Mutations in a nanobody designed against a DUF1365 family protein

The target was a DUF1365 family protein from Gammaproteobacteria: MISGIYQGSVRHRRFSPVDHKFTYSLYMLAIDLDETDSVLSQSWVLGHKWFNPLRIKRNDHFKNSALSFKQTVIEQVNTLTDSPLHIEQTRVVMVSQARCFGLYFSPANFYFCYAKNADGHEACQYMLAEVSNTPWNQKHYYLIDLDRTKRNEPLINKKVFHVSPFMQMEMEYRWKITPPKNNLLVHIENWPLHNSPSTGQIDKVFDATVALKKVPITHRNLVKLIMTTPVMTAKIFAGIYWQALKLFIKRVPFIGHPESK

The starting nanobody, numbered sequentially along its chain, was: ELQLVESGGGLVQAGGSLTVSCAASGFTSSYVLMGWSRQAPGKERELVAGIYRNGYTFYADTVKGRFTISRDNAKNTLYLQMNSLKPEDTAMYYCARKENENPSGLFYFDYWGQGTQVTVSG

Predicted starting complex, target first:
């Protein structure tokens, strides 16, 4: 079964303006959206209903959609690329934390989109990252194109931030991604392109690494998961709010946004 | 300023057909996606069909096979052909246009029309 429980650690490191790092344990469920019924038949612990300790709630992910979950993910991807996916030729694997005892907190969700390549083998073409902006709970979507011939080069997205009405800062996000199989790796780095004159080098501002190993979805493993999840969820909340507070305290002028006026 | 004006709504018998249209007026630019959303009484607005700049279309499962979205770029007009109408299709139908690729999600549209009522009696 492609679906699984992925357990391991997350490391956050910020290098500018002040060095800071933290590490915590977490889990994520990888669910093939074509296997959902089979996955939910493994145990009463994981389900769709309010009485399931772990719950996959449709509206936690893409609220207000008349499209199926799989179709909604595909169309979200298609708004971000010139090489659109077709539902009949695409497998989507969602990687997310479930709603646990009524509490949903998943600051980043990943959707891995697989399509058949020219050899007839299934290859991961895209990863869609859904990033929640805590505490406002606004969601932002980033598309990473994984269908490439460059096996050792980082995947790069560029974004321009407006620091003030008179200044723009170009930022580069570098990704290293291993789609879910026996392991899952999502590594992101944030680099300013032109703002390190003191050293002559571009210095990394931030990185984060999610490194997880697959465990089968079974009743036993789901029970073990719910016994540890409240602690992991509390640690994630504390880490996220602590980081947001530190950024707010140190970067109040930069939190005011580019296009407010 | 871009304005979207829907027309063609009305009362129709179950099993019947209706075409709604949406004319764009004012200055227009390129777009990423145009779509039809509907809002039934007491429910939230929901996207039921879309058409991308390159001509690809998608539909909600509840309307797939019955509804057809199309456009005429020369006239700046979007169409929704609705066949085999059911009472549950009764709603206010809104035209929507997304002009920018942005990270805020599929359902964020830059422009909305005022809507046209479709009522299906059964």
């Amino acid at each position: 079964m492609i679906s699984g429980i992925y357990q391991g650690s997350v490391r956050h490191r910020r290098f500018s303006p002040v060095d800071h790092k933290f590490t915590y344990s977490l889990y994520m469920l990888a669910i093939d959206l074509d296997e959902t019924d089979s996955v939910l038949s493994q145990s009463w612990v994981l389900g769709h209903k309010w009485f399931n300790p772990l719950r996959i709630k449709r509206n936690d992910h893409f609220k207000n959609s008349a499209l199926s979950f799989k179709q909604t993910v595909i169309e979200q991807v298609n708004t971000l690329t010139d090489s659109p996916l077709h539902i009949e030729q695409t497998r989507v694997v969602m990687v997310s934390q479930a709603r646990c005892f009524g509490l949903y907190f998943s600051p980043a969700n990943f959707y891995f989109c697989y399509a058949k390549n020219a050899d007839g083998h299934e290859a991961c073409q895209y990863m869609l990252a859904e990033v929640s902006n805590t505490p406002w709970n606004q969601k932002h979507y980033y598309l990473i194109d994984l269908d490439r011939t460059k096996r050792n080069e980082p995947l790069i997205n560029k974004k321009v931030f407006h620091v003030s009405p008179f200044m723009q800062m170009e930022m580069e996000y570098r990704w290293k991604i291993t789609p879910p199989k026996n392991n899952l790796l999502v590594h992101i780095e944030n680099w300013p392109l032109h703002n390190s004159p003191s050293t002559g080098q571009i210095d990394k501002v931030f990185d984060a690494t999610v490194a997880l190993k697959k465990v089968p979805i079974t009743h036993r493993n789901l029970v073990k998961l719910i016994m540890t999840t409240p602690v992991m969820t509390a640690k994630i909340f504390a880490g996220i709010y602590w980081q947001a507070l530190k950024l707010f305290i140190k970067r109040v002028p930069f939190i005011g946004h580019p296009e407010s006026k | 300023e871009l304005q979207l004006v829907e027309s063609g709504g009305g009362l129709v018998q179950a099993g019947g057909s209706l075409t709604v249209s949406c004319a764009a007026s004012g200055f227009t630019s390129s777009y990423v996606l145009m779509g039809w959303s509907r809002q039934a009484p007491g429910k939230e607005r929901e996207l039921v069909a879309g058409i991308y700049r390159n001509g690809y279309t998608f539909y909600a499962d509840t309307v797939k096979g019955r509804f057809t979205i199309s456009r005429d770029n020369a006239k700046n007009t979007l169409y929704l052909q609705m066949n085999s109408l059911k009472p549950e299709d009764t709603a206010m139908y809104y035209c929507a246009r997304k002009e920018n690729e942005n990270p805020s999600g599929l359902f964020y549209f830059d422009y909305w029309g005022q809507g046209t009522q479709v009522t299906v009696s059964g």

All structures and binding outcomes here were computed, and none was measured experimentally.

Candidate 1. F58D, in the binder's CDR2, was expected to lower affinity relative to the starting design, which was the reference (the best design so far). The mutation traded an aromatic ring for a short, negatively charged side chain. Neither design could be placed reliably on the target, so contacts could not explain the drop, and Phe58 was kept.

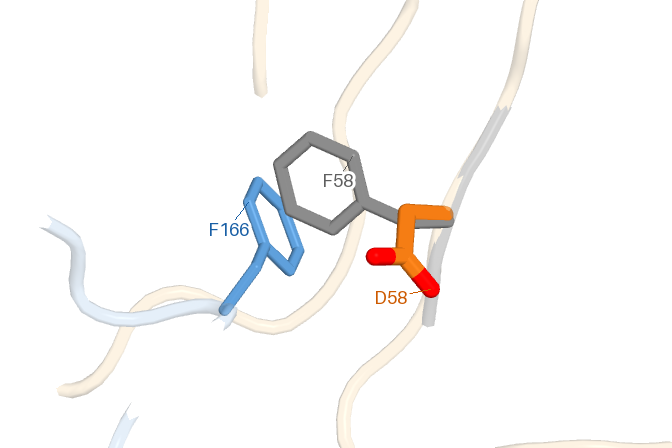
F58D near target Phe166, with the old binder laid onto the new pose, the old side chain in gray, the new one in orange and target residues in blue. Dashes in these pictures mark polar contacts in a single prediction; the text goes by what most predictions agree on, which may be fewer bonds.

Candidate 2. With F58N in CDR2 and P103Q and F107S in CDR3, binding would probably have been compromised, according to the prediction. Two aromatic rings and a rigid proline gave way to polar side chains. Losing nonpolar surface may have hurt, but there was again no dependable pose in which to check. The reference stood.

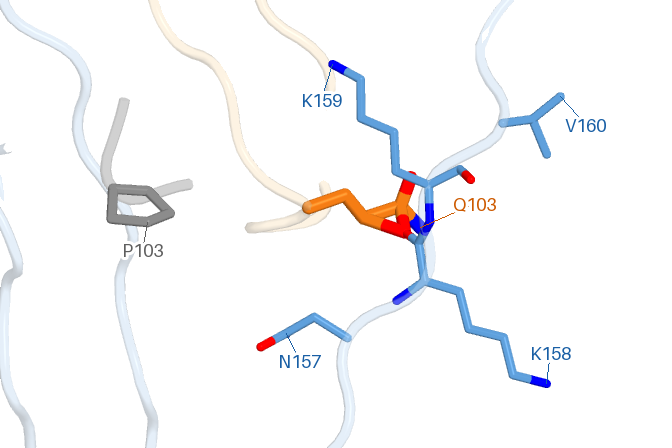
P103Q with target Asn157, Lys158, Lys159 and Val160, the old binder laid onto the new pose.

Candidate 3. The predicted effect of L106Q and F107G on binding was unfavorable. Of these two hydrophobic neighbors in CDR3, one became polar and the other lost its side chain. The binder's placement stayed uncertain, so no particular contact could be blamed, and neither mutation was kept.

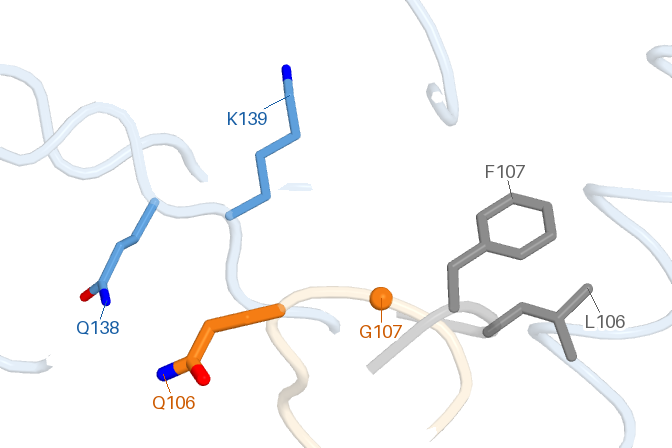
L106Q and F107G with target Gln138 and Lys139, the old binder laid onto the new pose.

Candidate 4. As modelled, L33T in CDR1, with L106H and F107Y in CDR3, appeared to compromise binding. All three put polar groups where there had been only hydrocarbon, although no trustworthy pose showed what they faced. The starting design remained the reference.

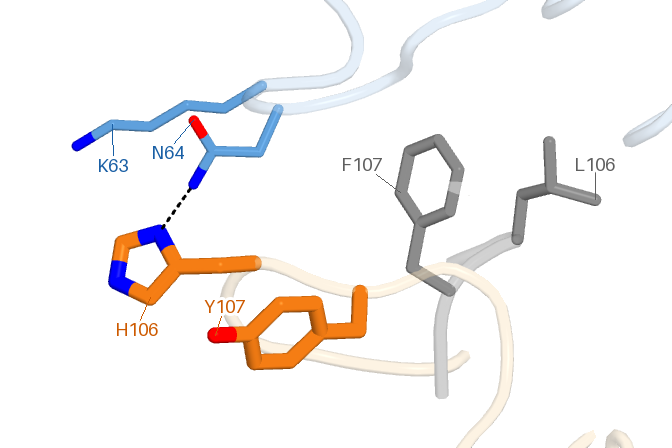
L106H and F107Y with target Lys63 and Asn64, the old binder laid onto the new pose.

Candidate 5. G105N, in CDR3, was expected to raise affinity greatly. The binder now took up a well-defined pose, with Asn105 resting against Tyr141 on a target strand. That contact may have helped, and replacing a flexible glycine may also have steadied the loop. This candidate became the reference.

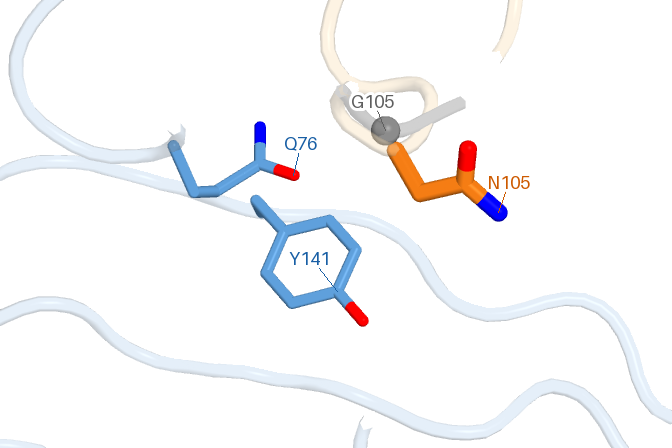
G105N with target Gln76 and Tyr141.

Candidate 6. Had N102T been made in CDR3, predicted binding would have been severely compromised. The binder's Asn102 had only grazed target Leu80, yet with threonine the pose became uncertain. So light a contact did not explain the loss; perhaps threonine, which branches next to the backbone, suited the loop's shape poorly. Asn102 stayed.

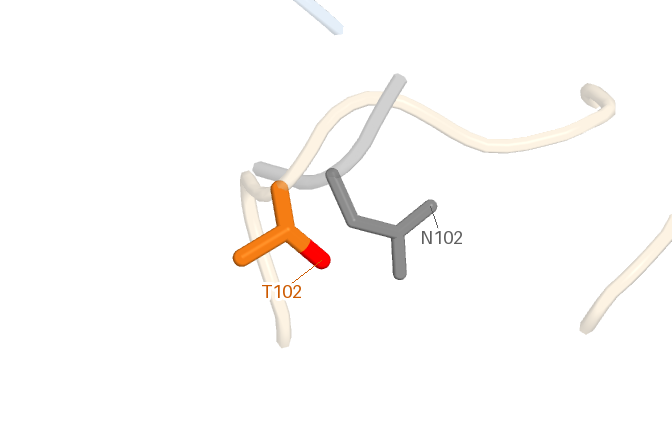
N102T, with no target residue close enough to be drawn.

Candidate 7. For P103G and F107D, both in CDR3, the computed effect on binding was strongly unfavorable. In the reference, Pro103 lay against target His140 and Tyr142 and formed a backbone-to-backbone hydrogen bond with Tyr141, while the binder's Phe107 rested on target Ser65 and Thr72. The candidate had no reliable pose. Glycine may have loosened the backbone pairing, and aspartate was probably a poor substitute for a broad ring, but their effects could not be separated. Both were discarded.

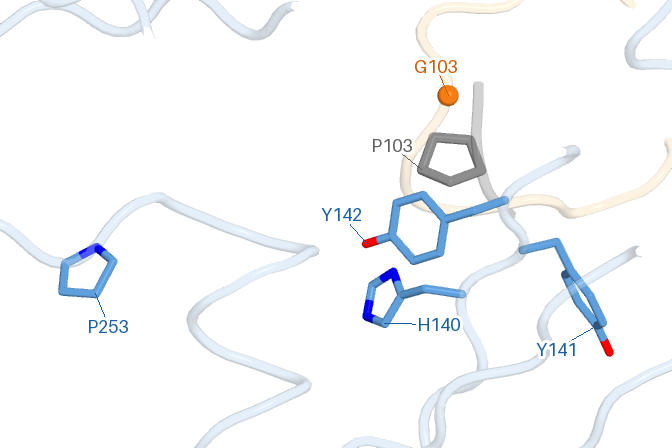
P103G with target His140, Tyr141, Tyr142 and Pro253.

Candidate 8. In the prediction, Y56N and F58V in CDR2, with F107H in CDR3, appeared to weaken binding sharply. The binder's Tyr56 had leaned on target Pro84 and His86, hydrogen bonding to the latter, and its Phe58 had covered target Leu67 and Glu75. With these rings and Phe107 replaced by smaller or more polar groups, the binder could no longer be placed with confidence, plausibly because too much packing surface was gone. The reference was unchanged.

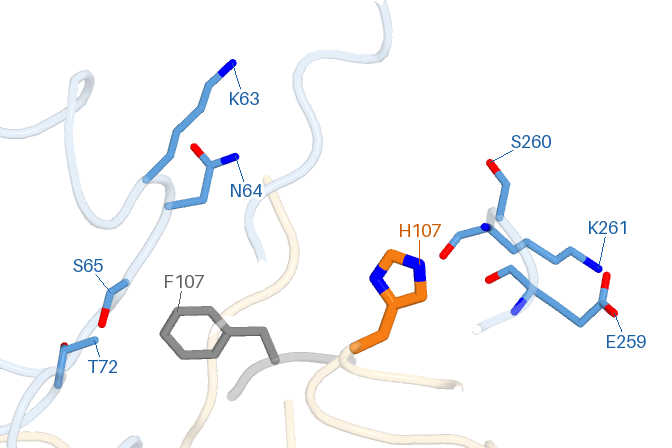
F107H with nearby target residues including Lys63, Asn64, Ser65 and Thr72, the candidate laid onto the reference's pose.

Candidate 9. R53K, in CDR2, was expected to lower affinity greatly. The binder's Arg53 had made only glancing contact with target Asp82, and lysine kept the positive charge, yet the pose became unreliable. Arginine's longer reach toward that acidic residue may have mattered in this design, though the contact alone did not account for so large a change. The candidate was set aside.

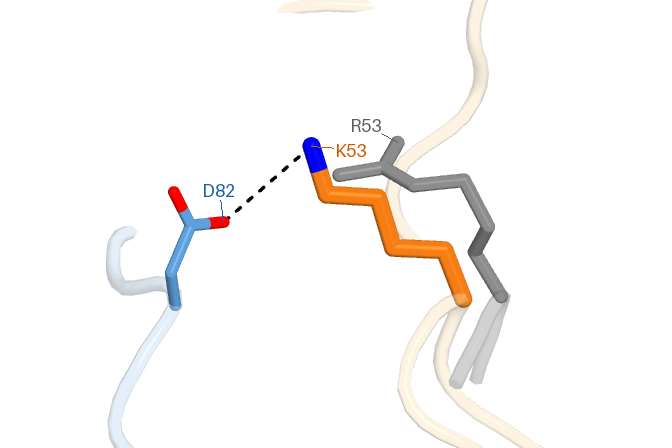
R53K with target Asp82.

Candidate 10. With E101R and P103L in CDR3, modelled binding was greatly improved. The binder's Glu101 had merely brushed target Thr79. Arg101 formed a salt bridge with target Asp82, hydrogen bonded to the backbone of Thr79 and Thr81, and lay along Leu80 and Thr81. Leu103 kept the same contacts as proline. Elsewhere, the binder's Glu44 met target Asn64, and its Tyr56 gained a hydrogen bond to target Glu75. Arginine seemed well suited to this end of a target helix, with its backbone carbonyls and nearby aspartate, but neither mutation was tested alone. Both entered the new reference.

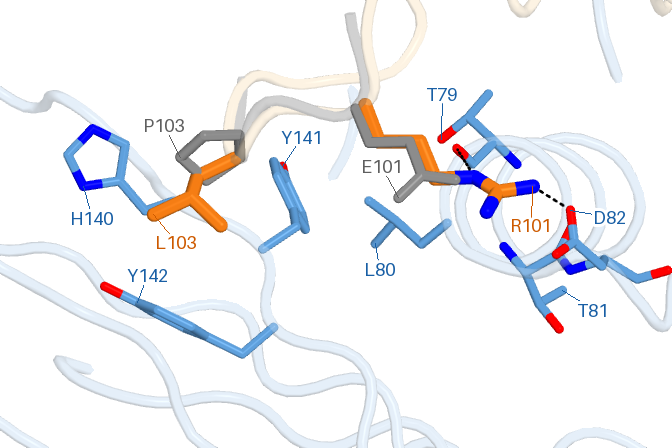
P103L and E101R with target Thr79 to Asp82 and His140 to Tyr142.

Candidate 11. The predicted effect of Y52V, Y56N and F58T, all in CDR2, was strongly unfavorable. The binder's Tyr52 had hydrogen bonded to both the side chain and backbone of target Glu75, while lying against Glu75, Asn78 and Thr79. Its neighbors Tyr56 and Phe58 had also reached Glu75. Removing all three rings left no dependable pose, suggesting that together they held CDR2 against the target helix. None of the mutations was kept.

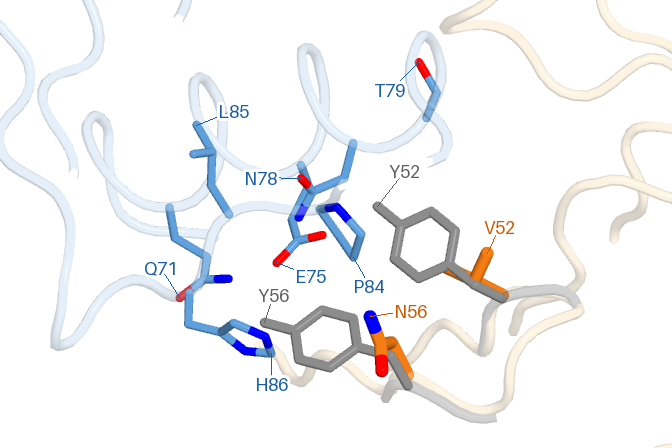
Y52V and Y56N with target residues including Glu75, Asn78, Thr79, Pro84 and His86, the candidate laid onto the reference's pose.

Candidate 12. As computed, N102H and F107Y in CDR3 appeared to compromise binding severely. His102, like the asparagine before it, only skimmed target Leu80, adding a faint contact with His257. Phe107 had nestled against target Phe62, Ser65 and Thr72, whereas Tyr107 sat against Asn64 and Ser65 and hydrogen bonded to the backbone and side chain of Ser65. Those bonds may not have repaid the lost packing, although the change at position 102 could also have been responsible. The reference stood.

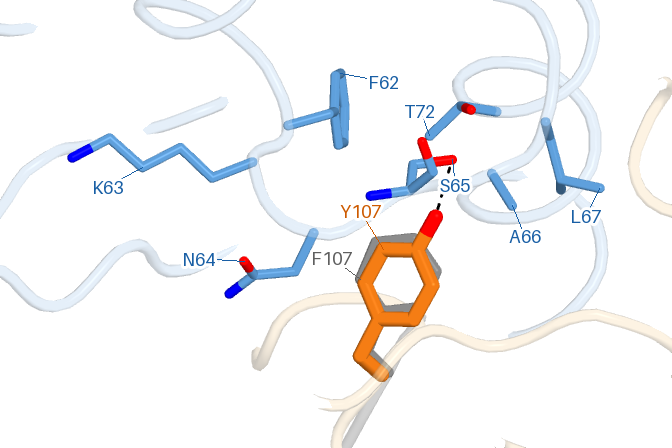
F107Y with target Phe62 to Leu67 and Thr72.

Candidate 13. R53K in CDR2, with L103P and Y108D in CDR3, was expected to raise affinity. The restored Pro103 kept leucine's contacts with target His140, Tyr141 and Tyr142, and binder positions 53 and 108 had no lasting target contact before or after. The binder's Tyr56 regained its packing against target Pro84, while its Glu44 lost hold of target Asn64. These shifts did not clearly explain the gain. R53K had fared badly alone and was perhaps tolerated now because Arg101 engaged target Asp82. All three mutations were carried into the new reference.

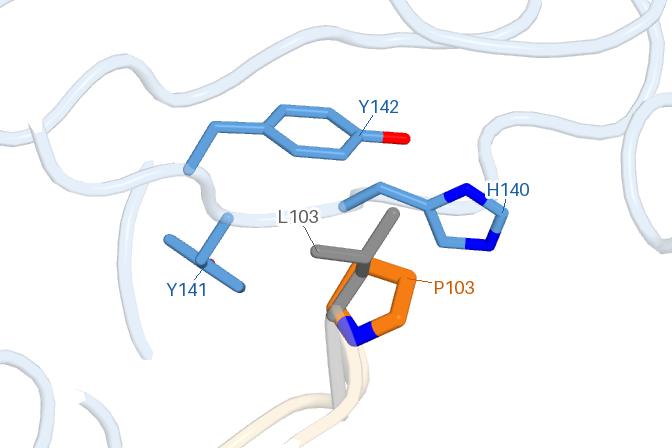
L103P with target His140, Tyr141 and Tyr142.

Candidate 14. Had N54E been made in CDR2, along with N100R and N105G in CDR3, predicted binding would have suffered. Asn54 had lightly touched target Asp82 and Pro84, and Glu54 brought a like charge close to Asp82. Binder position 100 made no consistent contact either way. Gly105 kept asparagine's faint contacts with target Gln76 and Tyr141 but lost the one with Phe62. Packing also disappeared between binder Tyr56 and target Pro84, and between binder Leu106 and target Thr72. Charge repulsion and a looser CDR3 were both plausible causes, and the reference was retained.

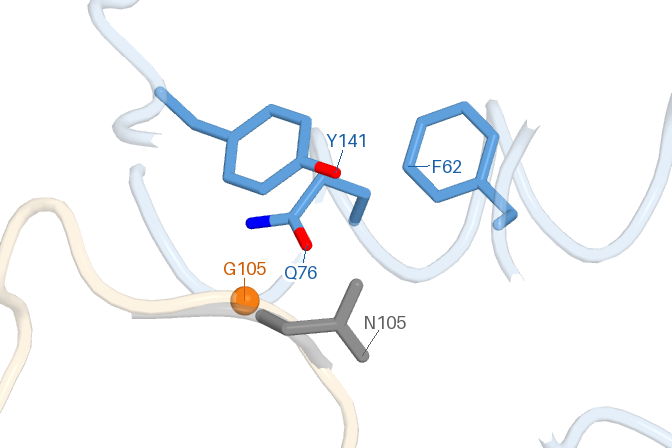
N105G with target Phe62, Gln76 and Tyr141.

Candidate 15. For L33N in CDR1 and Y56T in CDR2, the modelled effect on binding was strongly unfavorable. Leu33 had scarcely reached target Thr79, whereas Tyr56 had rested against target Pro84 and His86. The candidate could not be placed reliably. Threonine was probably too short to stand in for the ring, but a polar residue at position 33 may also have disturbed the binder. Neither mutation was kept.

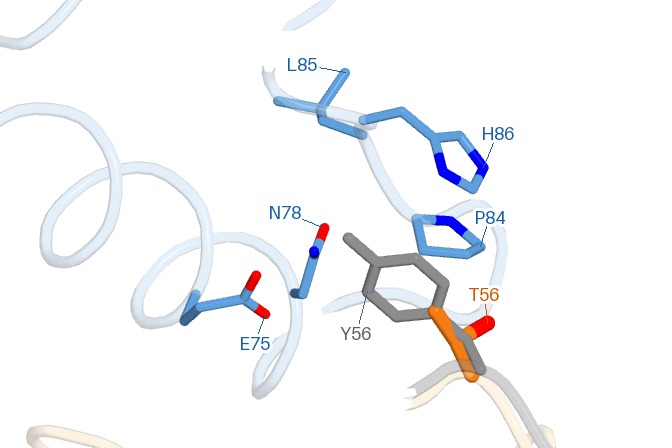
Y56T with target Glu75, Asn78, Pro84, Leu85 and His86, the candidate laid onto the reference's pose.

The best design was candidate 13, which differed from the start by R53K, E101R, G105N and Y108D and was predicted to bind far better: ELQLVESGGGLVQAGGSLTVSCAASGFTSSYVLMGWSRQAPGKERELVAGIYKNGYTFYADTVKGRFTISRDNAKNTLYLQMNSLKPEDTAMYYCARKENRNPSNLFDFDYWGQGTQVTVSG

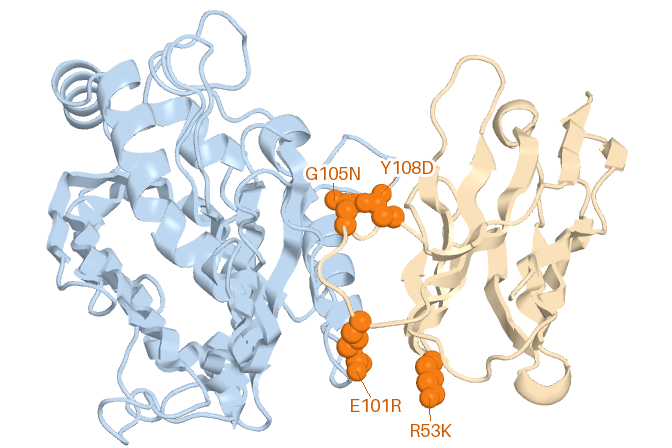
The whole final complex, with the target in pale blue, the binder in pale orange and the side chains that differ from the start as orange spheres.

Against this target, the predictions favored aromatic residues in CDR2: Tyr52 on the target helix at Glu75, Asn78 and Thr79, Tyr56 on target Pro84 and His86, and Phe58 on target Leu67 and Glu75. In CDR3 they favored a long, positive Arg101 beside target Asp82, and proline or leucine at position 103, its backbone paired with target Tyr141. Asparagine in place of glycine at binder position 105 gave the only gain traced to a single mutation. The hydrophobic Leu106 and Phe107 covered the area around target Thr72, while the backbones of binder Ser104 and Leu106 hydrogen bonded to target Gln76. The binder's Val32 added packing against target Thr79, as did its framework residues Glu46 and Ala60 against target Ala66.

The predictions disfavored shrinking the CDR2 rings, making binder positions 106 and 107 more polar, replacing Asn102, and placing a negative charge near target Asp82. Most of that evidence came from combined mutations, so it spoke more firmly about patches than about single residues. Even a conservative swap needed judging in context, as R53K showed.